This site on a CoA-binding domain-containing protein from candidate-phyla bacteria poses a mixed chemical problem. Its loops and helices expose nonpolar side chains among charged ones and open backbone groups, so a binder must cover the former without stranding the latter. All structures and binding outcomes described here come from computation, not measurement.

Target sequence: MSTLALIGASENPESLAFRLFTRLREGGFEVVPINPKYQTIAGAPCFASLSELKTTPEVVIFMVNPKLTLQILPQVVELKIKKVWFQPGTFDDEVLEFCKQNNLKVEHEKCLLIAPITTLETFIQGK

Starting design, a 65-residue minibinder: SSKELEELKEILKEEIYKEFNRIYAKAAKELYKDNPTGESEKADKILLKLIDLQEEKVEEVDKLQ

Folding the sequences together gives this model.
Amino acid sequence: MSTLALIGASENPESLAFRLFTRLREGGFEVVPINPKYQTIAGAPCFASLSELKTTPEVVIFMVNPKLTLQILPQVVELKIKKVWFQPGTFDDEVLEFCKQNNLKVEHEKCLLIAPITTLETFIQGK
Amino acid sequence: SSKELEELKEILKEEIYKEFNRIYAKAAKELYKDNPTGESEKADKILLKLIDLQEEKVEEVDKLQ
């Protein structure tokens, strides 16, 4: 069973982040929301950072601006997480260069709110 | 045939996914460029409408006879 971390999760039910969190859980994924603003999101425990997680996520999904994305990526590497998914608007060339230099598997051309959910399974299982 | 129709439906849905992905990415880049936190209720509302439209189009394809 693959665990996903969602960076920038929100408890606002009218937000994109909440829509994505719900969609991923309905797709059968174990999703751990990460946002220091919240204690819970849709009844699930919400964590302040990746370092608080007991289980290493298979993929980290980013829904924050490129500056914050770049600040968090060293934690991804430190925790030996190999796969990152950038939602639209969450990355720039500096983010992508960091990922290349650290040999991370990156998806940054597809939105999980648009693409079929099986696209995420393919990303997880592929090399 | 029924098999050929189902294959056409999958081709049409794939084109819908591709086009909406392209539109979404361009819109999100523009809508969030001035919001460094990536949170904007107005931007979210616009993008959610785009997602709802995409879902509607996929559903229409699935209903084709």
């Amino acid at each position: 069973m693959s665990t996903l971390a969602l960076i920038g999760a929100s408890e606002n039910p009218e937000s994109l982040a909440f829509r994505l969190f719900t969609r991923l859980r309905e797709g059968g994924f174990e999703v751990v929301p990460i946002n220091p603003k919240y204690q819970t999101i849709a009844g699930a425990p919400c964590f302040a950072s990746l370092s608080e997680l007991k289980t290493t996520p298979e993929v980290v999904i980013f829904m924050v601006n490129p500056k914050l994305t770049l600040q968090i990526l060293p934690q991804v590497v430190e925790l030996k997480i190999k796969k990152v998914w950038f939602q639209p608007g969450t990355f720039d060339d500096e983010v992508l260069e960091f990922c290349k230099q650290n040999n991370l598997k990156v998806e940054h051309e597809k939105c999980l709110l648009i693409a079929p959910i099986t696209t995420l399974e393919t990303f997880i299982q592929g090399k | 045939s029924s098999k050929e129709l189902e294959e056409l439906k999958e081709i049409l849905k794939e084109e819908i996914y591709k086009e909406f992905n392209r539109i979404y990415a361009k819109a999100a880049k523009e809508l969030y460029k001035d919001n460094p936190t990536g949170e904007s209720e107005k931007a979210d509302k616009i993008l959610l409408k785009l997602i709802d439209l995409q879902e509607e189009k996929v559903e229409e394809v699935d209903k084709l006879q």

The binder presents two helices joined by a loop. Its first helix lies against target Pro88 and the stretch from Lys110 to Pro116, its loop reaches target Lys37 and Asn65, and its second helix faces target Leu16, Arg19, Leu113 and Ile114. Each mutation is made in the binder and compared with the current lead, initially the starting design.

Incorporating Gln54→Val is predicted to leave affinity about the same. Valine on the second helix packs against target Ile114, as glutamine does, while minor contacts elsewhere come and go. Nonpolar character alone appears to add little here, and the mutation is not kept.

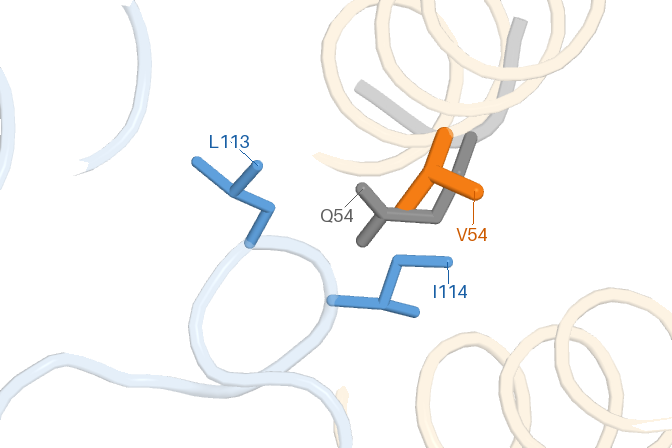
Gln54→Val beside target Leu113 and Ile114, with the old side chain in gray, the new one in orange and target residues in blue. Here and below, any dashes link polar atoms that lie close in one sampled model; some don't hold up in repeat predictions, and the text doesn't count them.

Taken alone, the Leu48→Phe variant may well bind less tightly than the current lead, according to the prediction. The ring keeps leucine's contacts with target Leu16 and Arg19 and extends to Glu14 and Ser15, but binder Asp44 loses its hydrogen bond to the target Leu16 backbone. The added bulk may disturb how the second helix sits.

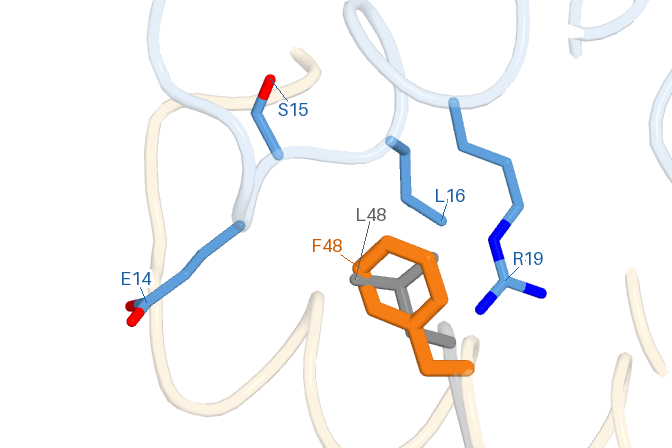
Leu48→Phe with target Glu14, Ser15, Leu16 and Arg19.

Ile51→Tyr in the binder is expected to lower affinity sharply. Isoleucine packs against target Leu113 from the second helix, whereas the tyrosine variant cannot be placed reliably on the target. A large ring may not fit this space.

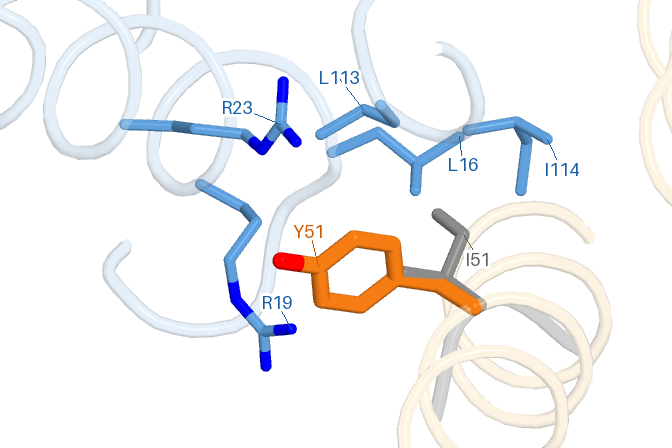
Ile51→Tyr with target Leu16, Arg19, Arg23, Leu113 and Ile114.

The modelled interface after Ile51→Trp is plausibly much less stable. Again no dependable bound arrangement emerges. The two aromatic results suggest that target Leu113 needs a compact partner, and Ile51 stays.

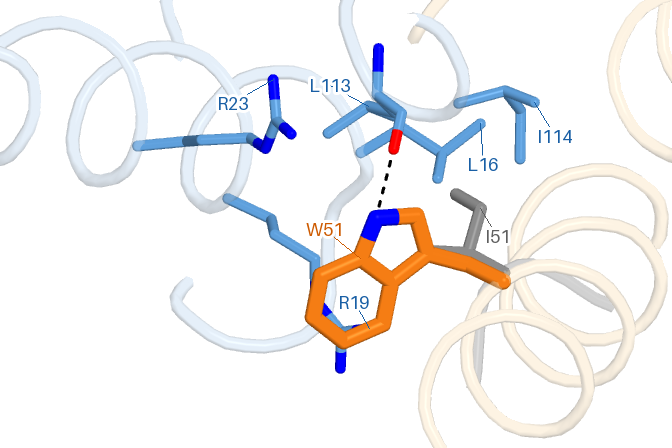
Ile51→Trp with target Leu16, Arg19, Arg23, Leu113 and Ile114.

With Gln54→Lys, the predicted association seems to improve. Lysine retains the packing on target Ile114 and adds a hydrogen bond to that residue's backbone, which valine cannot offer. This bond plausibly outweighs both the like charge of nearby target Arg23 and the loss of the salt bridge from binder Glu55 to target Arg19. The variant becomes the current lead.

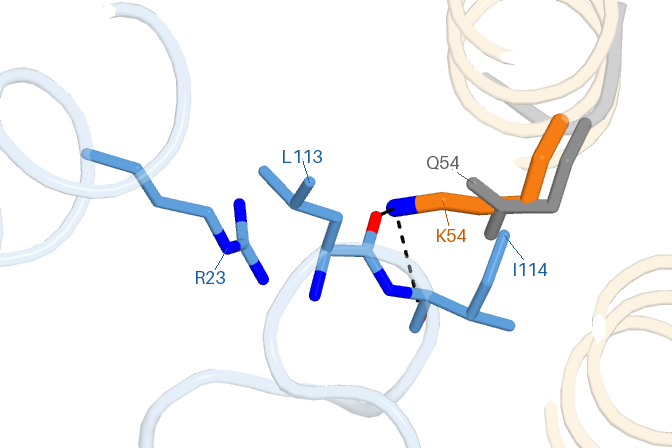
Gln54→Lys with target Arg23, Leu113 and Ile114.

Incorporating Ser40→Asp is not predicted to alter affinity appreciably. Neither residue at this loop position makes lasting contact with the target. Binder Thr37 gains a contact with target Met63 without evident benefit, and serine is retained.

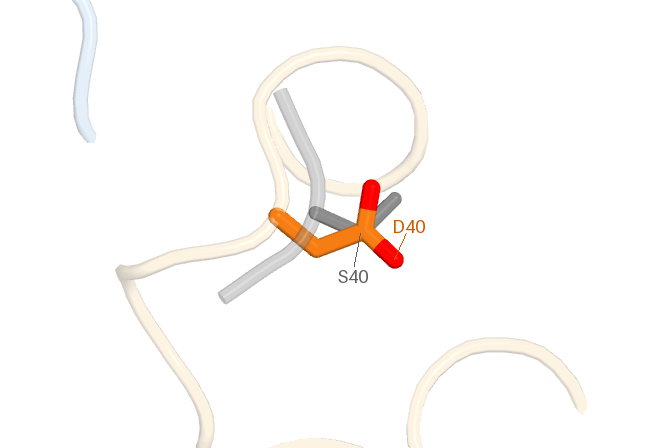
Ser40→Asp, with no target residue near enough to be drawn.

The Gly38→Phe variant may well bind more tightly than the current lead in the computed comparison. Glycine has no side chain and no stable contact, while phenylalanine reaches from the binder loop to target Met63, Val64, Asn65, Gly89 and Thr90. Binder Pro36 also pairs backbone to backbone with target Asn65. Covering this patch probably more than repays binder Asp44's lost hydrogen bond and packing with target Leu16. The current lead now carries both Lys54 and Phe38.

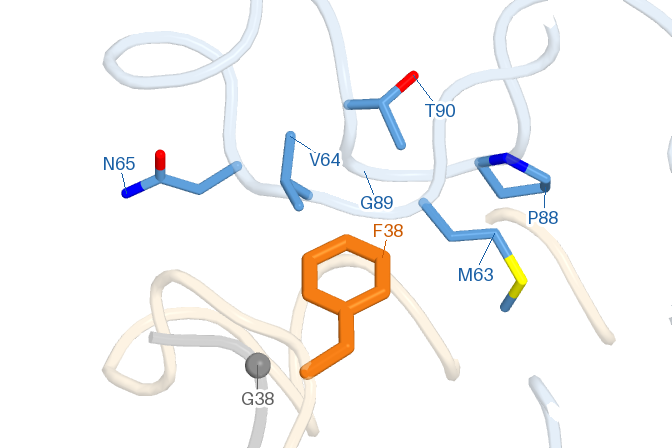
Gly38→Phe with target Met63, Val64, Asn65, Pro88, Gly89 and Thr90.

Asp44→Asn is expected to reduce affinity for the target. Early in the second helix, aspartate rests on target Ser15; asparagine rests on Leu16 instead, and binder Phe38 loses touch with target Asn65. The carboxylate may help position this end of the helix, although the contacts do not establish that.

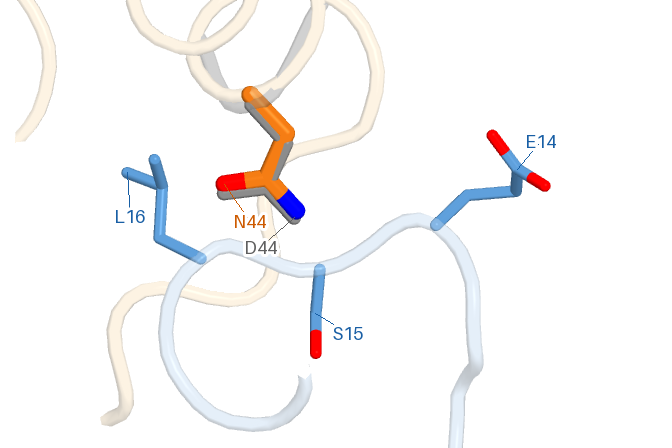
Asp44→Asn with target Glu14, Ser15 and Leu16.

After Leu48→Gln, the modelled interface is plausibly as stable as before. Glutamine preserves the packing on target Leu16 and Arg19 and hydrogen-bonds to Arg19, but binder Asp52 loses its salt bridge to that arginine, among other shifts. Given the phenylalanine result, size seems to matter more than polarity here. Leucine remains.

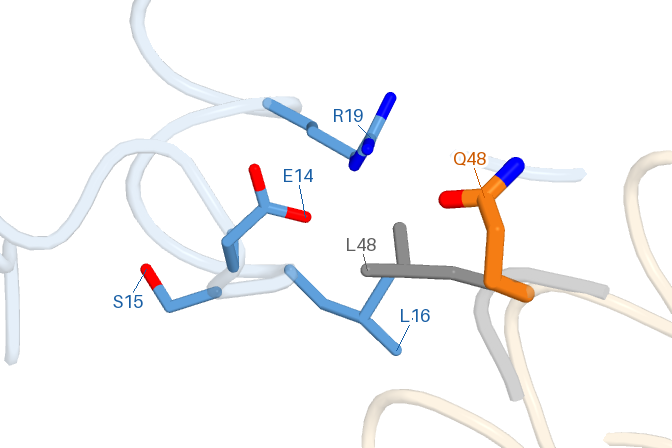
Leu48→Gln with target Glu14, Ser15, Leu16 and Arg19.

With Tyr17→Thr, the computed association seems to deteriorate. Tyrosine on the first helix packs against target Pro116, whereas the shorter threonine contacts Ile114 instead. Aromatic rings stack well on proline, and losing that pairing is the likely cost.

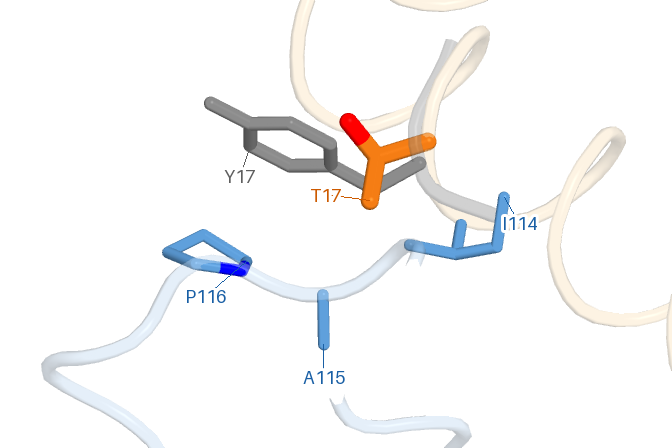
Tyr17→Thr with target Ile114, Ala115 and Pro116.

Incorporating Phe38→Tyr is predicted to reduce affinity. The new residue hydrogen-bonds to the backbone of target Pro88 and still touches Met63, Val64 and Thr90, but gives up Asn65 and Gly89. Binder Glu39 also loses its salt bridge with target Lys37, although binder Asp44 regains target Leu16. Accommodating the hydroxyl may pull the ring from a better position.

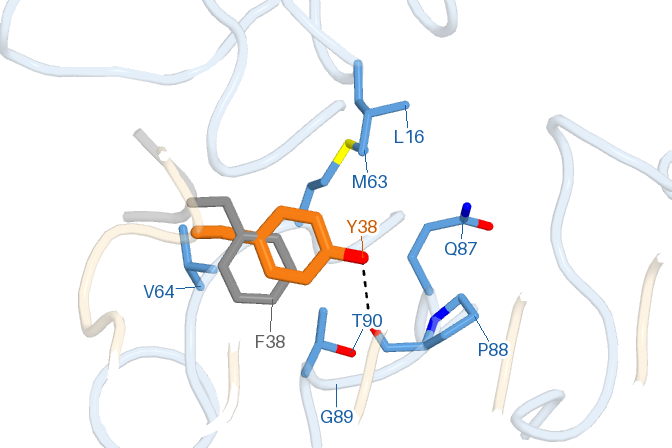
Phe38→Tyr with target Leu16, Met63, Val64, Gln87, Pro88, Gly89 and Thr90.

By itself, Asp52→Gln may well leave predicted binding as tight as in the current lead. The salt bridge from the second helix to target Arg19 disappears, and glutamine finds no regular partner. Binder Glu55 takes up the arginine, which may compensate. The mutation is not adopted.

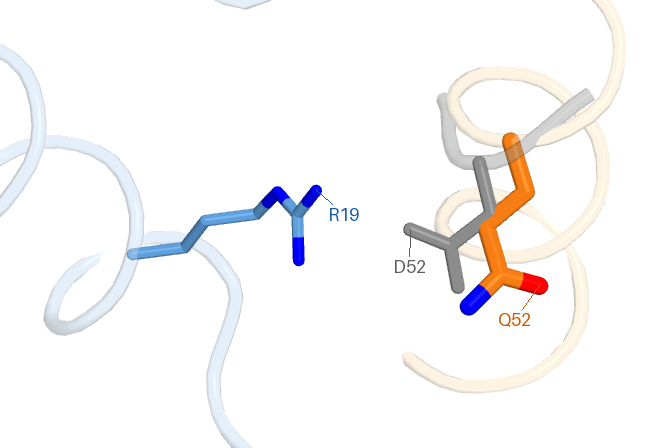
Asp52→Gln with target Arg19.

Glu55→Met in the binder is expected to lower affinity substantially. In the current lead, this second-helix glutamate only grazes target Arg19, and methionine makes no sustained contact. The contacts do not explain so large a loss, though negative charge near the arginine may matter even without a stable bridge.

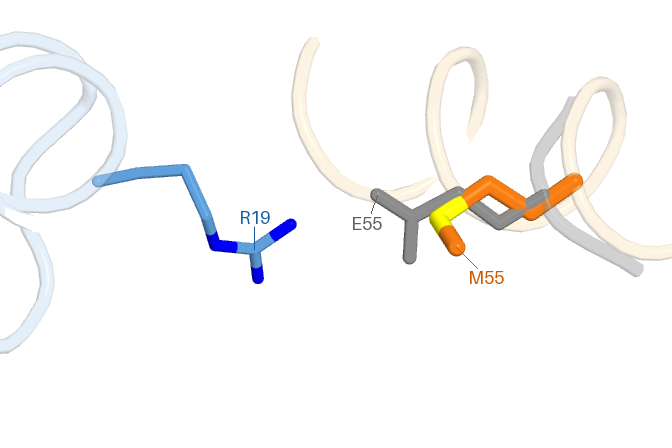
Glu55→Met with target Arg19.

The predicted interface after Glu55→Pro is plausibly far less stable. Proline likewise removes the charge and does not engage the target. It may also distort the helix beside binder Lys54, but the methionine result suggests that helix disruption is not the whole explanation.

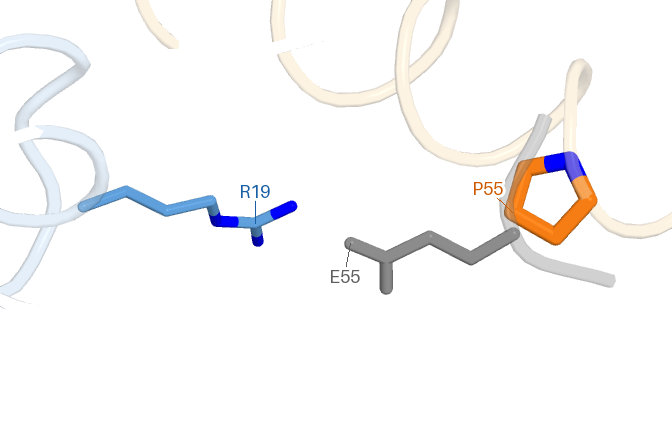
Glu55→Pro with target Arg19.

With Leu47→Tyr, the modelled association seems to deteriorate markedly. Both side chains pack on target Leu16 from the second helix, but binder Ala25 loses target Pro88 and binder Phe38 loses target Asn65. These distant changes suggest that the larger residue shifts the binder's seating.

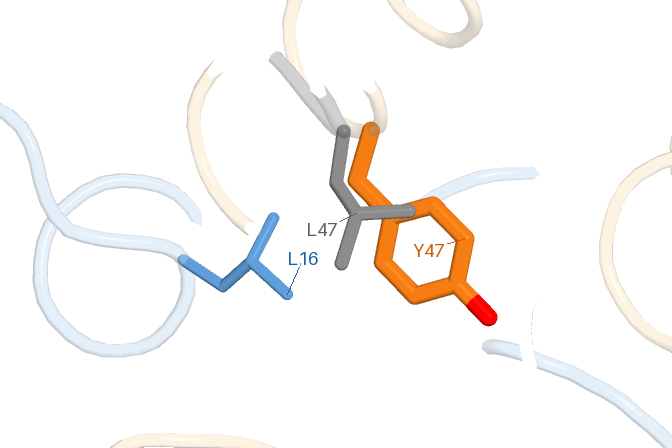
Leu47→Tyr with target Leu16.

Incorporating Tyr17→Ser is predicted to cut affinity severely. Serine loses target Pro116 and scarcely reaches Ile114. The penalty exceeds that of threonine, consistent with a need for enough side-chain surface to cover this part of the target.

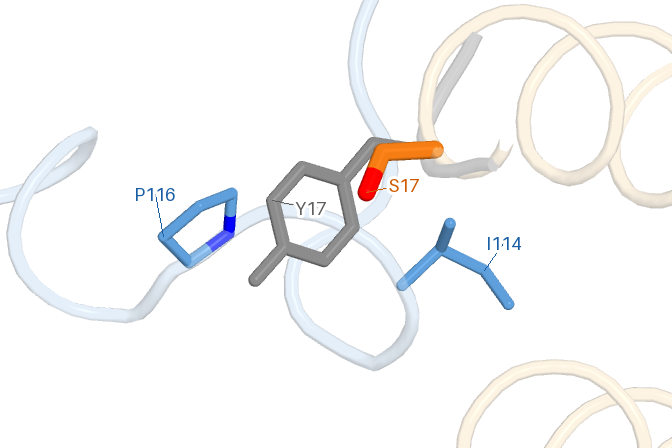
Tyr17→Ser with target Ile114 and Pro116.

Taken alone, the Leu47→Phe variant may well have lower computed affinity than the current lead. The ring still meets target Leu16, but binder Tyr32 moves from that residue to target Gly89, and binder Pro36 loses its backbone pairing with target Asn65. Ring bulk therefore seems unfavorable here, with tyrosine's hydroxyl perhaps adding to the cost.

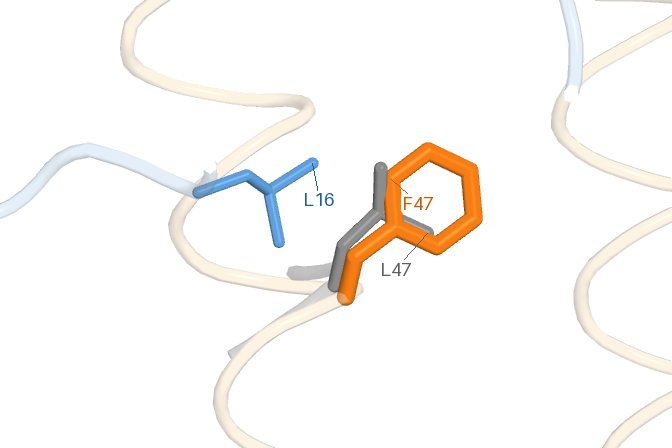
Leu47→Phe with target Leu16.

Asp52→His is expected to leave affinity essentially intact. Histidine only brushes target Arg19, and binder Glu55 again supplies the salt bridge. As with glutamine, the neighboring acid appears able to stand in. Aspartate is kept.

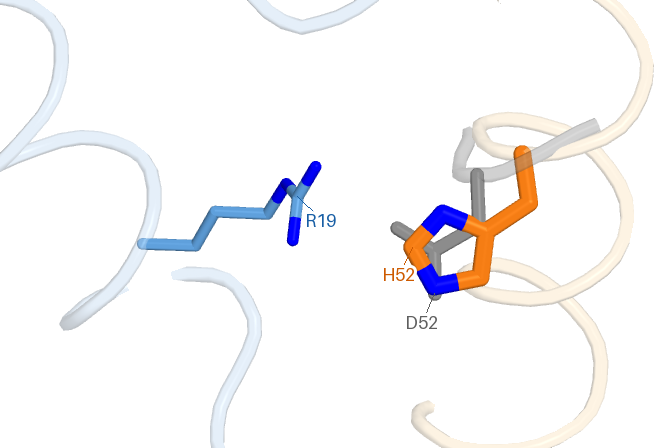
Asp52→His with target Arg19.

The modelled interface after Lys54→Leu is plausibly much less stable. Leucine packs on target Ile114 and removes the like-charge pairing with Arg23, but cannot hydrogen-bond to the Ile114 backbone. Together with the valine result, this suggests that lysine's advantage lies in its polar tip.

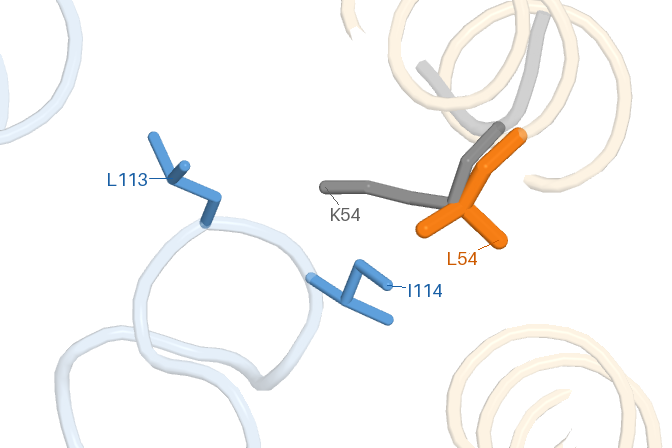
Lys54→Leu with target Leu113 and Ile114.

The best design is thus Gly38→Phe + Gln54→Lys, which is predicted to bind far better than the starting design and has a confidently modelled interface.

Final sequence: SSKELEELKEILKEEIYKEFNRIYAKAAKELYKDNPTFESEKADKILLKLIDLKEEKVEEVDKLQ

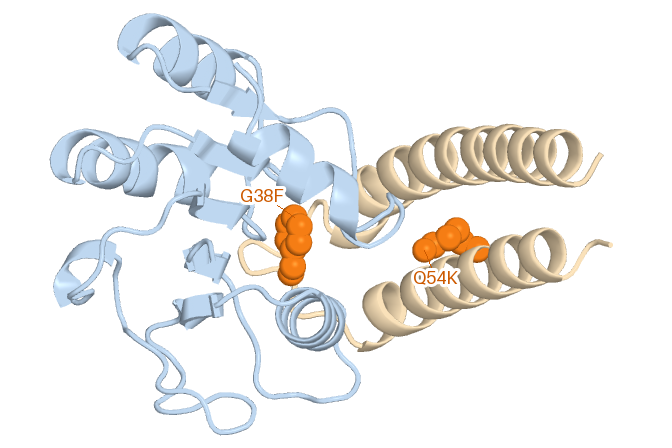
The final complex, with the target in pale blue, the binder in pale orange and the side chains that differ from the start as orange spheres.

The predictions favor a binder with phenylalanine at loop position 38, against target Met63 to Asn65, Gly89 and Thr90, and lysine at 54, reaching the target Ile114 backbone. They favor a large ring such as tyrosine at 17 over target Pro116, and aliphatic residues at 47 and 51 against target Leu16 and Leu113. Position 48 accepts leucine or glutamine, while 44 prefers aspartate and 55 glutamate. Position 40 tolerates aspartate, and 52 tolerates glutamine or histidine with Glu55 present. Binder Phe20, Asn21 and Tyr24 also line the interface but are untested. The changes to avoid are aromatic rings at 47, 48 and 51, small residues at 17, an added hydroxyl on the ring at 38, a purely nonpolar side chain at 54, and removal of the acid at 44 or 55.